The target is the transcriptional regulatory protein DegU from Bacteroidota.

Target sequence: MDSIRVHIVDDHTLFREGLKFLLSTTNYIPHIDESENGLESILNIANISPDIVLMDIEMPIMDGITATRQLMQTYPDLKIIALSMYGYEHYYSQMIDAGARGFLMKHSDFGEVQKAICEVYKGNTYFSPEILDAIIKNLYKKKDNKPIQTELTEREIEILYNICKGFSNAEIADNLCISKRTVDKHRENLLLKTESKNTAGLVIYAIKNGLFEV

Starting minibinder sequence: SPEEEEERRGEKLFEHVEESQEYRQRIVIKLFHLKPGLYRIRLFIQSLDDPSEYQLFLIEWETEKTAINGLIFILRREIKKFPGIRAPLERLEQ

Folding the sequences together gives this model.
């Protein structure tokens, strides 16, 4: 099992120390670093070199949304899991747009935190059930007044399903016996047709439209 | 660069540019308001005696207040290594 380097960014000392203690009991997480706000994370990230960042949203000096946007600009492969005390849909929508791959409440069970870390480390997108419900309910409100969707081709649906399963472009190309360039083209078309900005948006689209079950 | 072009068109809210012979440091601190909801700090501090010893920060915020607080946070963190920034830090804190 791979060793996973985790960086916790949270301004609440007791919560951050408690989470660090719990993570330290996990044998595949040998390295845990901390920051007290989004700016501190940005200033230290190159020296920390984490695999996973657990990013609180509301923090002084620099919030998690602002920090995630800037980190993703410099480190587009960085894997960020949003944490928040509150389930405010607009905060999680902004974190999705910024490029976060995981989405948890701070009151999540530790087992759920471990699962999210493992899934996001593998390249999957993870939503806690509460957050997924909130995002989908907000999308249903908007969709009631819009056309259902631009038609997706059967090949685009197959590729979307593979994306939801966490396969890389190379793995999708092998699974479907097509070139990686063709997979890249279909992924671009999916983003355009679904009005999605990133992989997390595609997964949400697929779940909302019954194209993938969690 | 695209960042420098934006800065030329933006409003400069704070600037400190100095070659300090007392501390042997080159100091560039600039705060810009680029457009509604976008503020940028450009900070460069370099030892004149060892040019490889430097800090460079290009960081953005949505409000003037958070940008100023962020700049103060950075300068307080760097002042032990780069004492030449004490004067601009004191001006910002007033």
């Amino acid at each position: 099992m791979d060793s996973i380097r985790v960086h916790i960014v949270d301004d609440h000392t007791l919560f951050r120390e408690g989470l660090k203690f719990l993570l330290s009991t996990t044998n595949y997480i040998p390295h845990i670093d901390e920051s007290e706000n989004g700016l501190e994370s940005i200033l230290n990230i190159a020296n920390i070199s984490p695999d996973i960042v657990l990013m609180d949203i509301e923090m002084p000096i620099m919030d998690g949304i602002t920090a995630t946007r800037q980190l993703m600009q410099t480190y587009p492969d960085l894997k960020i899991i949003a944490l928040s005390m509150y389930g405010y849909e607009h905060y999680y929508s902004q974190m999705i747009d910024a490029g976060a791959r995981g989405f948890l409440m701070k009151h999540s069970d530790f087992g759920e935190v471990q699962k999210a870390i493992c899934e996001v480390y593998k390249g999957n997108t993870y939503f806690s059930p509460e957050i997924l419900d909130a995002i989908i309910k907000n999308l249903y409100k908007k969709k009631d007044n819009k056309p259902i969707q631009t038609e997706l081709t059967e090949r685009e649906i197959e590729i979307l399903y593979n994306i939801c399963k966490g396969f890389s472009n190379a793995e999708i190309a092998d699974n479907l016996c097509i070139s990686k360039r063709t997979v890249d083209k279909h992924r671009e078309n999916l983003l355009l047709k679904t009005e999605s900005k990133n992989t997390a948006g595609l997964v949400i689209y697929a779940i909302k439209n019954g194209l993938f079950e969690v | 660069s695209p960042e420098e072009e934006e800065e030329r068109r933006g409003e400069k809210l704070f600037e400190h540019v100095e070659e300090s012979q007392e501390y042997r440091q080159r100091i560039v601190i600039k705060l810009f308001h680029l457009k509604p909801g976008l503020y940028r700090i450009r900070l460069f501090i370099q030892s004149l005696d060892d040019p490889s010893e430097y800090q460079l920060f290009l960081i953005e915020w949505e409000t003037e207040k958070t940008a100023i607080n962020g700049l103060i946070f950075i300068l307080r963190r760097e002042i032990k290594k780069f004492p030449g920034i004490r004067a601009p830090l004191e001006r910002l804190e007033q």

Structures and outcomes are computed rather than measured, with each effect judged by comparing how the predicted interfaces score.

The first mutant, E60D, scores below the starting design, which remains the reference. E60 lies in strand 4 of the binder and makes a backbone hydrogen bond to target Q70. Aspartate keeps the charge on a side chain one methylene shorter, yet the mutant has no reliably predicted binding mode. A backbone bond should be available to either residue, so this contact does not explain the loss.

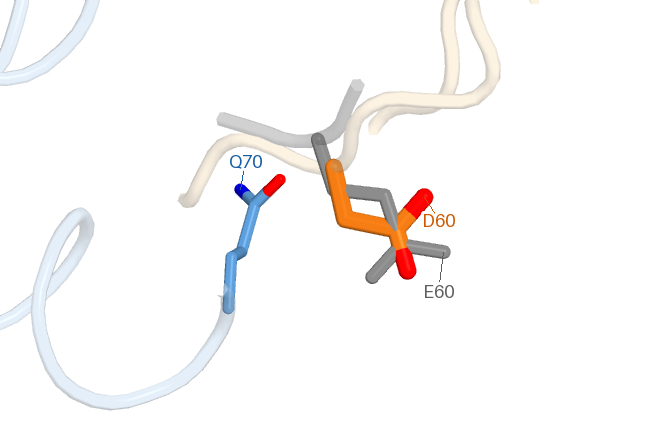
E60D beside target Q70, with the old side chain in gray, the new one in orange and the target in blue. The close-ups each come from a single predicted structure, whose polar contacts are dashed; the text goes by what most predictions agree on, which may be fewer bonds.

With F57L/I59K/E60R, predicted affinity falls. In the reference, strand 4 residues F57 and I59 rest against target L43 and L39, respectively, whereas the mutant cannot be placed with confidence. Burying a charged lysine against a leucine is probably costly, but that effect cannot be separated from the smaller side chain at 57 or the charge reversal at 60.

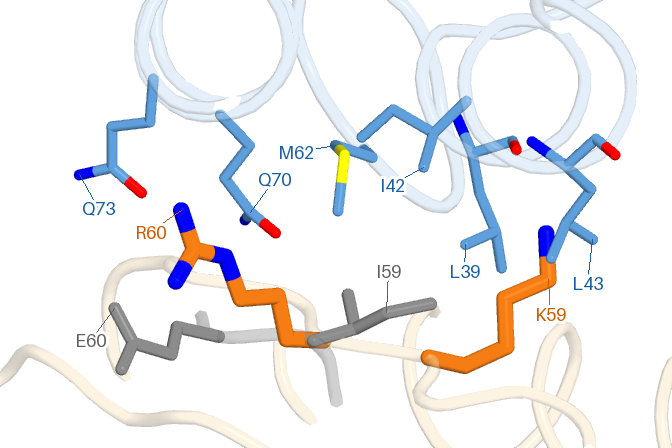
I59K and E60R overlaid on the reference pose, with target L39, I42, L43, M62, Q70 and Q73.

P2N/K35L/E60I comes out behind in the prediction. Binder P2, in helix 1, and K35, in strand 2, have no stable contact with the target, leaving E60 as the only interface residue altered. The mutant's placement is uncertain. This may again reflect a preference for glutamate at 60, although the other mutations could act through the binder's fold.

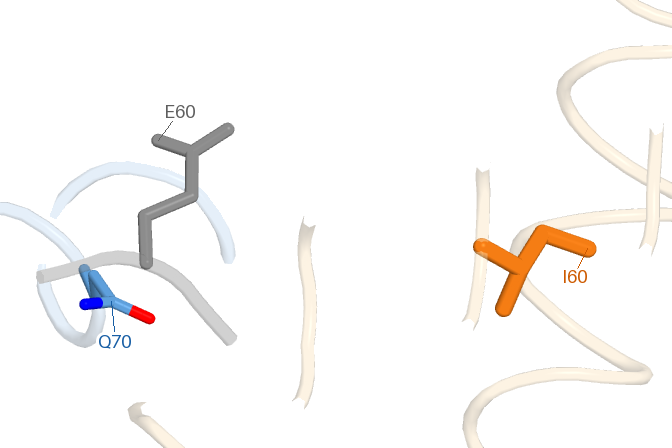
E60I superimposed on the reference pose, next to target Q70.

The mutant W61Q/F73M/I74Y is inferior by the score. In the reference, W61 of strand 4 lies against target L39 and M62 and hydrogen bonds to the backbone of target I61. From helix 2, F73 covers target L39, L43 and I61, and I74 also meets L39. No dependable pose remains after mutation, plausibly because removing two aromatic side chains and adding polar groups makes a poorer match for this nonpolar patch.

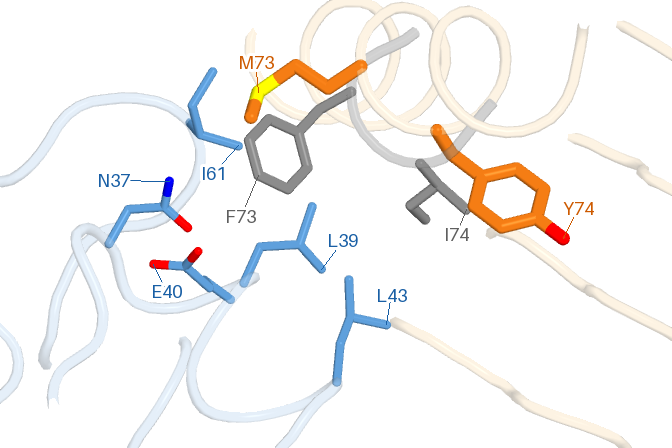
F73M and I74Y laid onto the reference pose, with target N37, L39, E40, L43 and I61.

F57I scores far above the starting design and becomes the reference. Isoleucine contacts target L43, as phenylalanine did, while elsewhere a salt bridge between binder loop residue E62 and target R69 disappears. A β-branched residue may suit strand 4 while preserving the hydrophobic contact, but the contacts alone do not account for so large a gain.

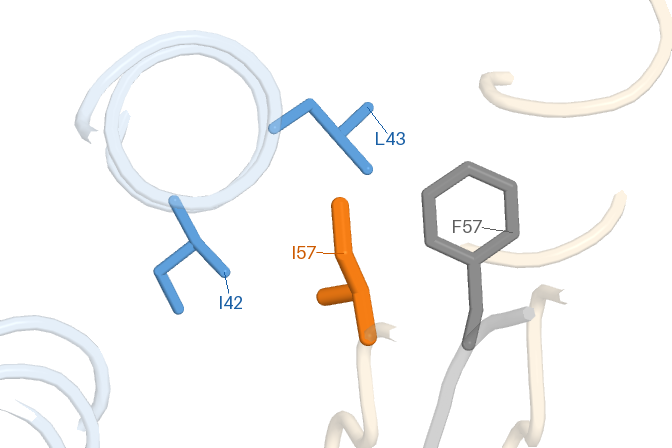
F57I with target I42 and L43.

Q25E is predicted to be advantageous, and it joins F57I in the reference. This strand 2 position makes no persistent contact with the target as either glutamine or glutamate. The added negative charge might act on the binder's own structure or through longer-range electrostatics, but the interface offers no direct explanation.

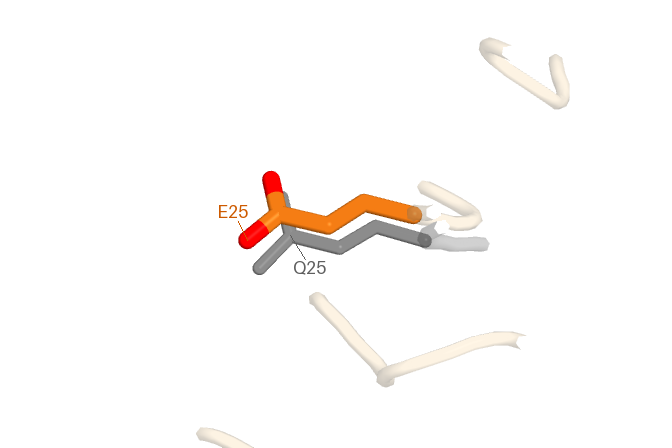
Q25E, with no target residue near enough to be drawn.

For E53R/I57F/W61F, predicted affinity falls sharply. These strand 4 mutations reverse a charge at a position with no stable target contact, restore phenylalanine opposite target L43, and shrink the aromatic side chain that meets target L39 and M62. The resulting complex is too uncertain for new contacts to be read, and this mutant alone cannot show which change is responsible.

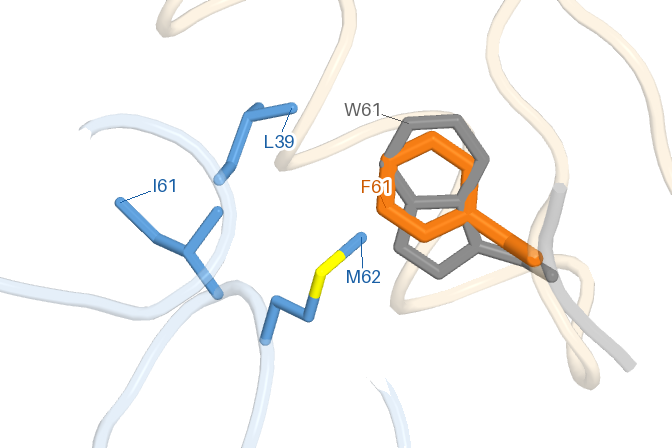
Binder mutation W61F with target L39, I61 and M62.

R77Y comes out far behind the reference in the prediction. R77, in helix 2, both leans on target L43 and hydrogen bonds to target N44, a double role suited to arginine's aliphatic stem and polar tip. With tyrosine, no convincing pose is found. Its rigid ring probably cannot reproduce that reach and geometry, and it also lacks the positive charge.

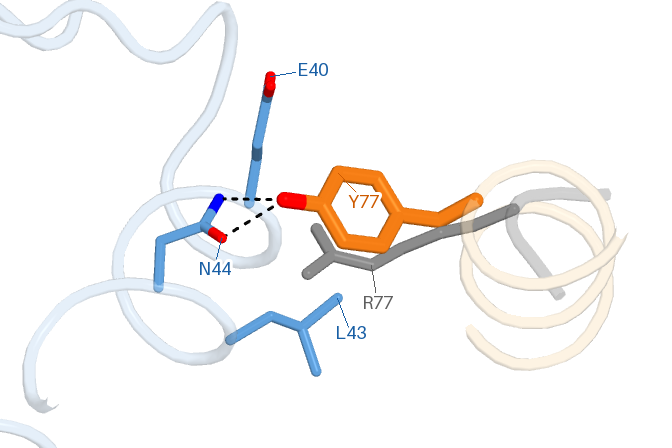
R77Y with target E40, L43 and N44.

The mutation Q55L is predicted to be strongly damaging. Q55, in strand 4, only grazes target L43, and leucine keeps no lasting contact, so the extra hydrophobicity buys no packing. So small a change in contacts leaves the size of the loss unexplained. The salt bridge from binder E62 to target R69 returns here, having vanished with F57I, which suggests that it is a poor guide to the quality of a design.

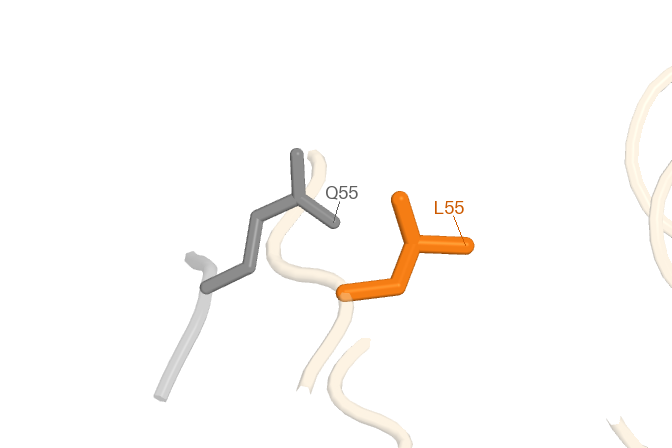
Q55L with the reference binder laid onto the mutant's pose, and no target residue close enough to be drawn.

I57Y/E60T/G70W scores far below the reference. Binder G70, in helix 2, lightly brushes target L39 and I61, and tryptophan may be too large for the space there. The mutant, which has no reliable pose, also brings a hydroxyl to the position facing target L43 and replaces the glutamate bonded to target Q70, so crowding is only one candidate cause.

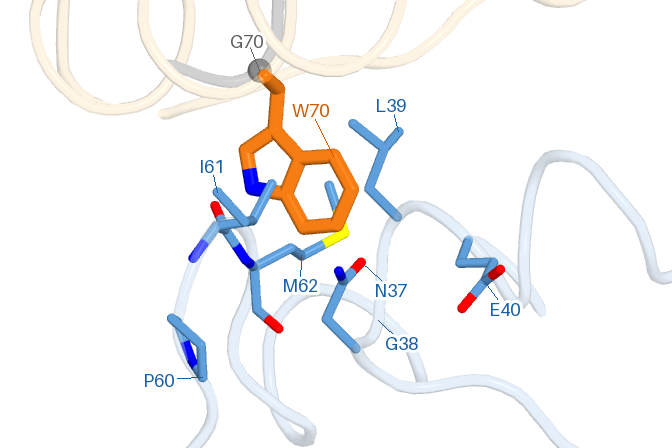
G70W overlaid on the reference pose, with target residues including L39, P60, I61 and M62.

The binder mutant L43Y/F73I/R77F is markedly inferior by the score. The binder's own L43, in strand 3, makes only marginal contact with target L43, whereas F73 in the current reference spans target N37, L39, E40, L43 and I61. Isoleucine would probably cover less of that surface, and a phenylalanine side chain at 77 cannot hydrogen bond to target N44. Either change could contribute to the absence of a well-defined complex.

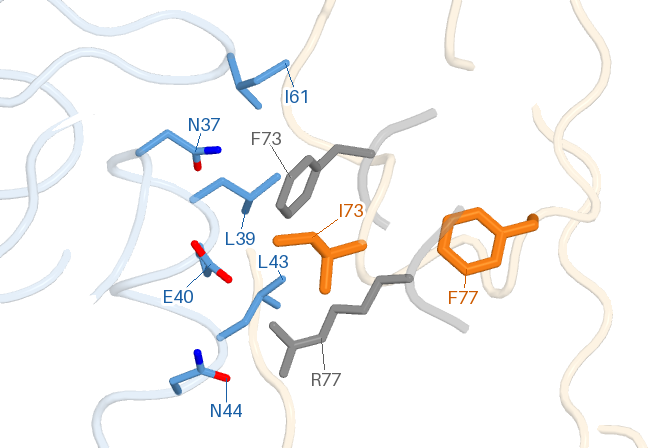
F73I and R77F superimposed on the reference pose, with target N37, L39, E40, L43, N44 and I61.

With G70L alone, predicted affinity drops steeply. The glancing approach of glycine to target L39 and I61 gives way to an uncertain pose, even though leucine is chemically compatible with both. Together with the mutant containing G70W, this suggests that helix 2 sits too close to the target at this point to accept a bulky side chain.

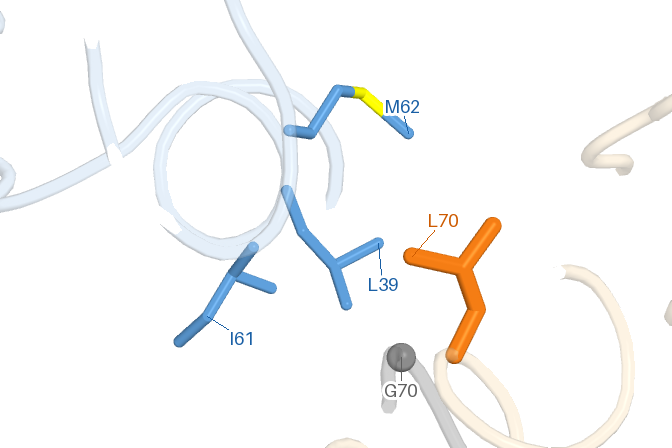
G70L with target L39, I61 and M62.

W61M is predicted to be severely damaging. Tryptophan presents a broad, flat surface to target L39 and M62, and with methionine the binder is no longer confidently positioned. Hydrophobicity alone therefore seems insufficient at binder position 61, where a flexible chain may be unable to replace a rigid aromatic ring.

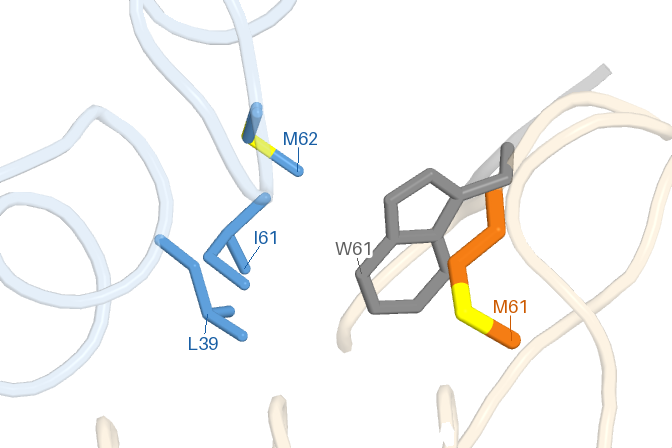
Binder mutation W61M laid onto the reference pose, with target L39, I61 and M62.

L58Y/I59L/F73N comes out far behind in the prediction. On strand 4, Y58 skims target Q70 just as leucine did, and L59 extends its position's contacts from target L39 to I42 and M62 as well. In helix 2, however, N73 retains only target I61 out of the wide patch covered by phenylalanine. The loss of that aromatic cover probably outweighs any benefit at 59, although none of these mutations is tested alone.

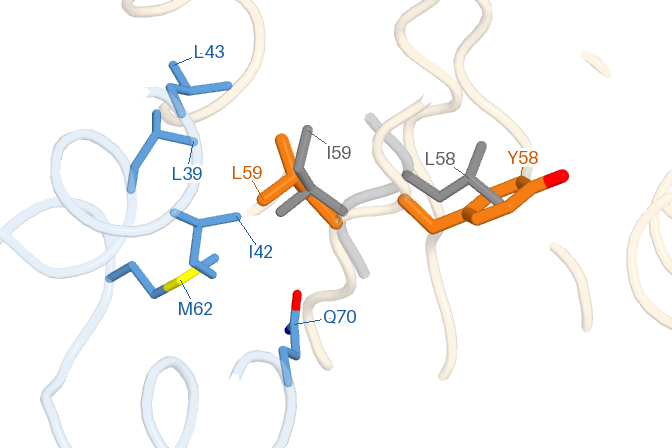
I59L and L58Y with target L39, I42, L43, M62 and Q70.

E6Q/I57F/W61F scores above the reference and replaces it. F57 reaches target I42 in addition to L43, while F61 keeps the contact with target M62 and gives up L39. Position 6, in helix 1, has no stable target contact before or after. A smaller ring at 61 may complement a larger residue at 57, but the same pair scores far below the same reference when accompanied by E53R. The difference thus lies with E53R, E6Q or both, in a way the contacts do not reveal.

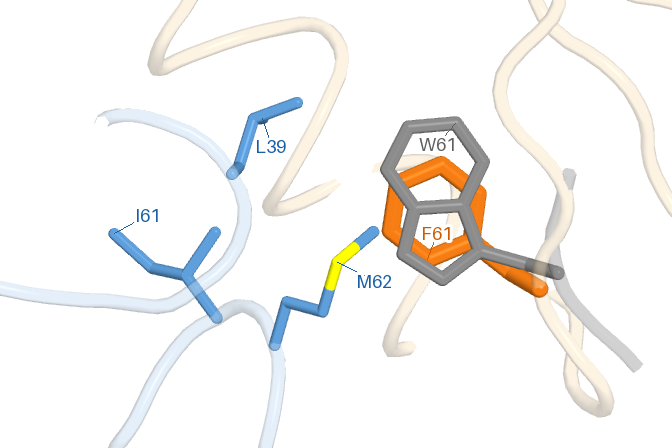
Binder mutation W61F alongside target L39, I61 and M62.

This mutant is the best design overall and scores far above the start. Because position 57 has reverted to phenylalanine, its net mutations are E6Q/Q25E/W61F.

Final sequence: SPEEEQERRGEKLFEHVEESQEYRERIVIKLFHLKPGLYRIRLFIQSLDDPSEYQLFLIEFETEKTAINGLIFILRREIKKFPGIRAPLERLEQ

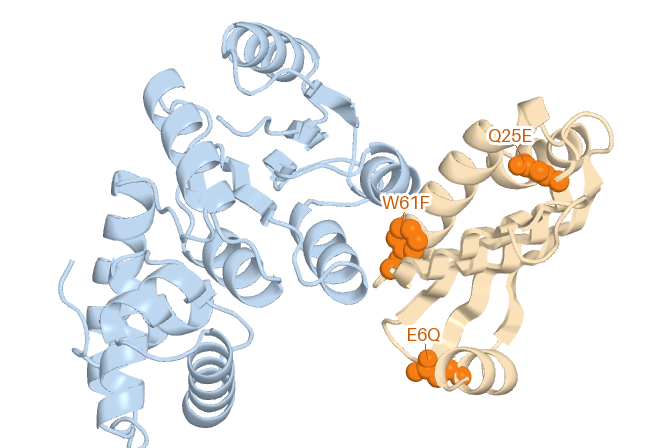
The final complex, with the target in pale blue, the binder in pale orange and side chains that differ from the start as orange spheres.

The predictions favor a binder that covers the hydrophobic patch of DegU formed by L39, I42, L43, I61 and M62, using strand 4 and helix 2 together. On the strand, they favor phenylalanine or isoleucine at 57, depending on the surrounding sequence, an aliphatic residue such as isoleucine at 59, and an aromatic ring at 61. On the helix, the preferred arrangement has a broad aromatic at 73, isoleucine at 74 against target L39, and glycine at 70, where room appears limited. Polar contacts complete the interface, with binder R77 bonding to target N44 and E60 making a backbone bond to target Q70. The case for I59, F73 and I74 is less direct, since they are changed only in combination.

The predictions disfavor bulk at binder position 70, loss of the ring at 61, leucine at 55, and the tested replacements of E60 and R77. Mutants that put charged or amide side chains at 59, 61 or 73 also fall behind. The salt bridge to target R69 appears dispensable, whereas charge changes away from the interface can shift predicted affinity and are best assessed one at a time.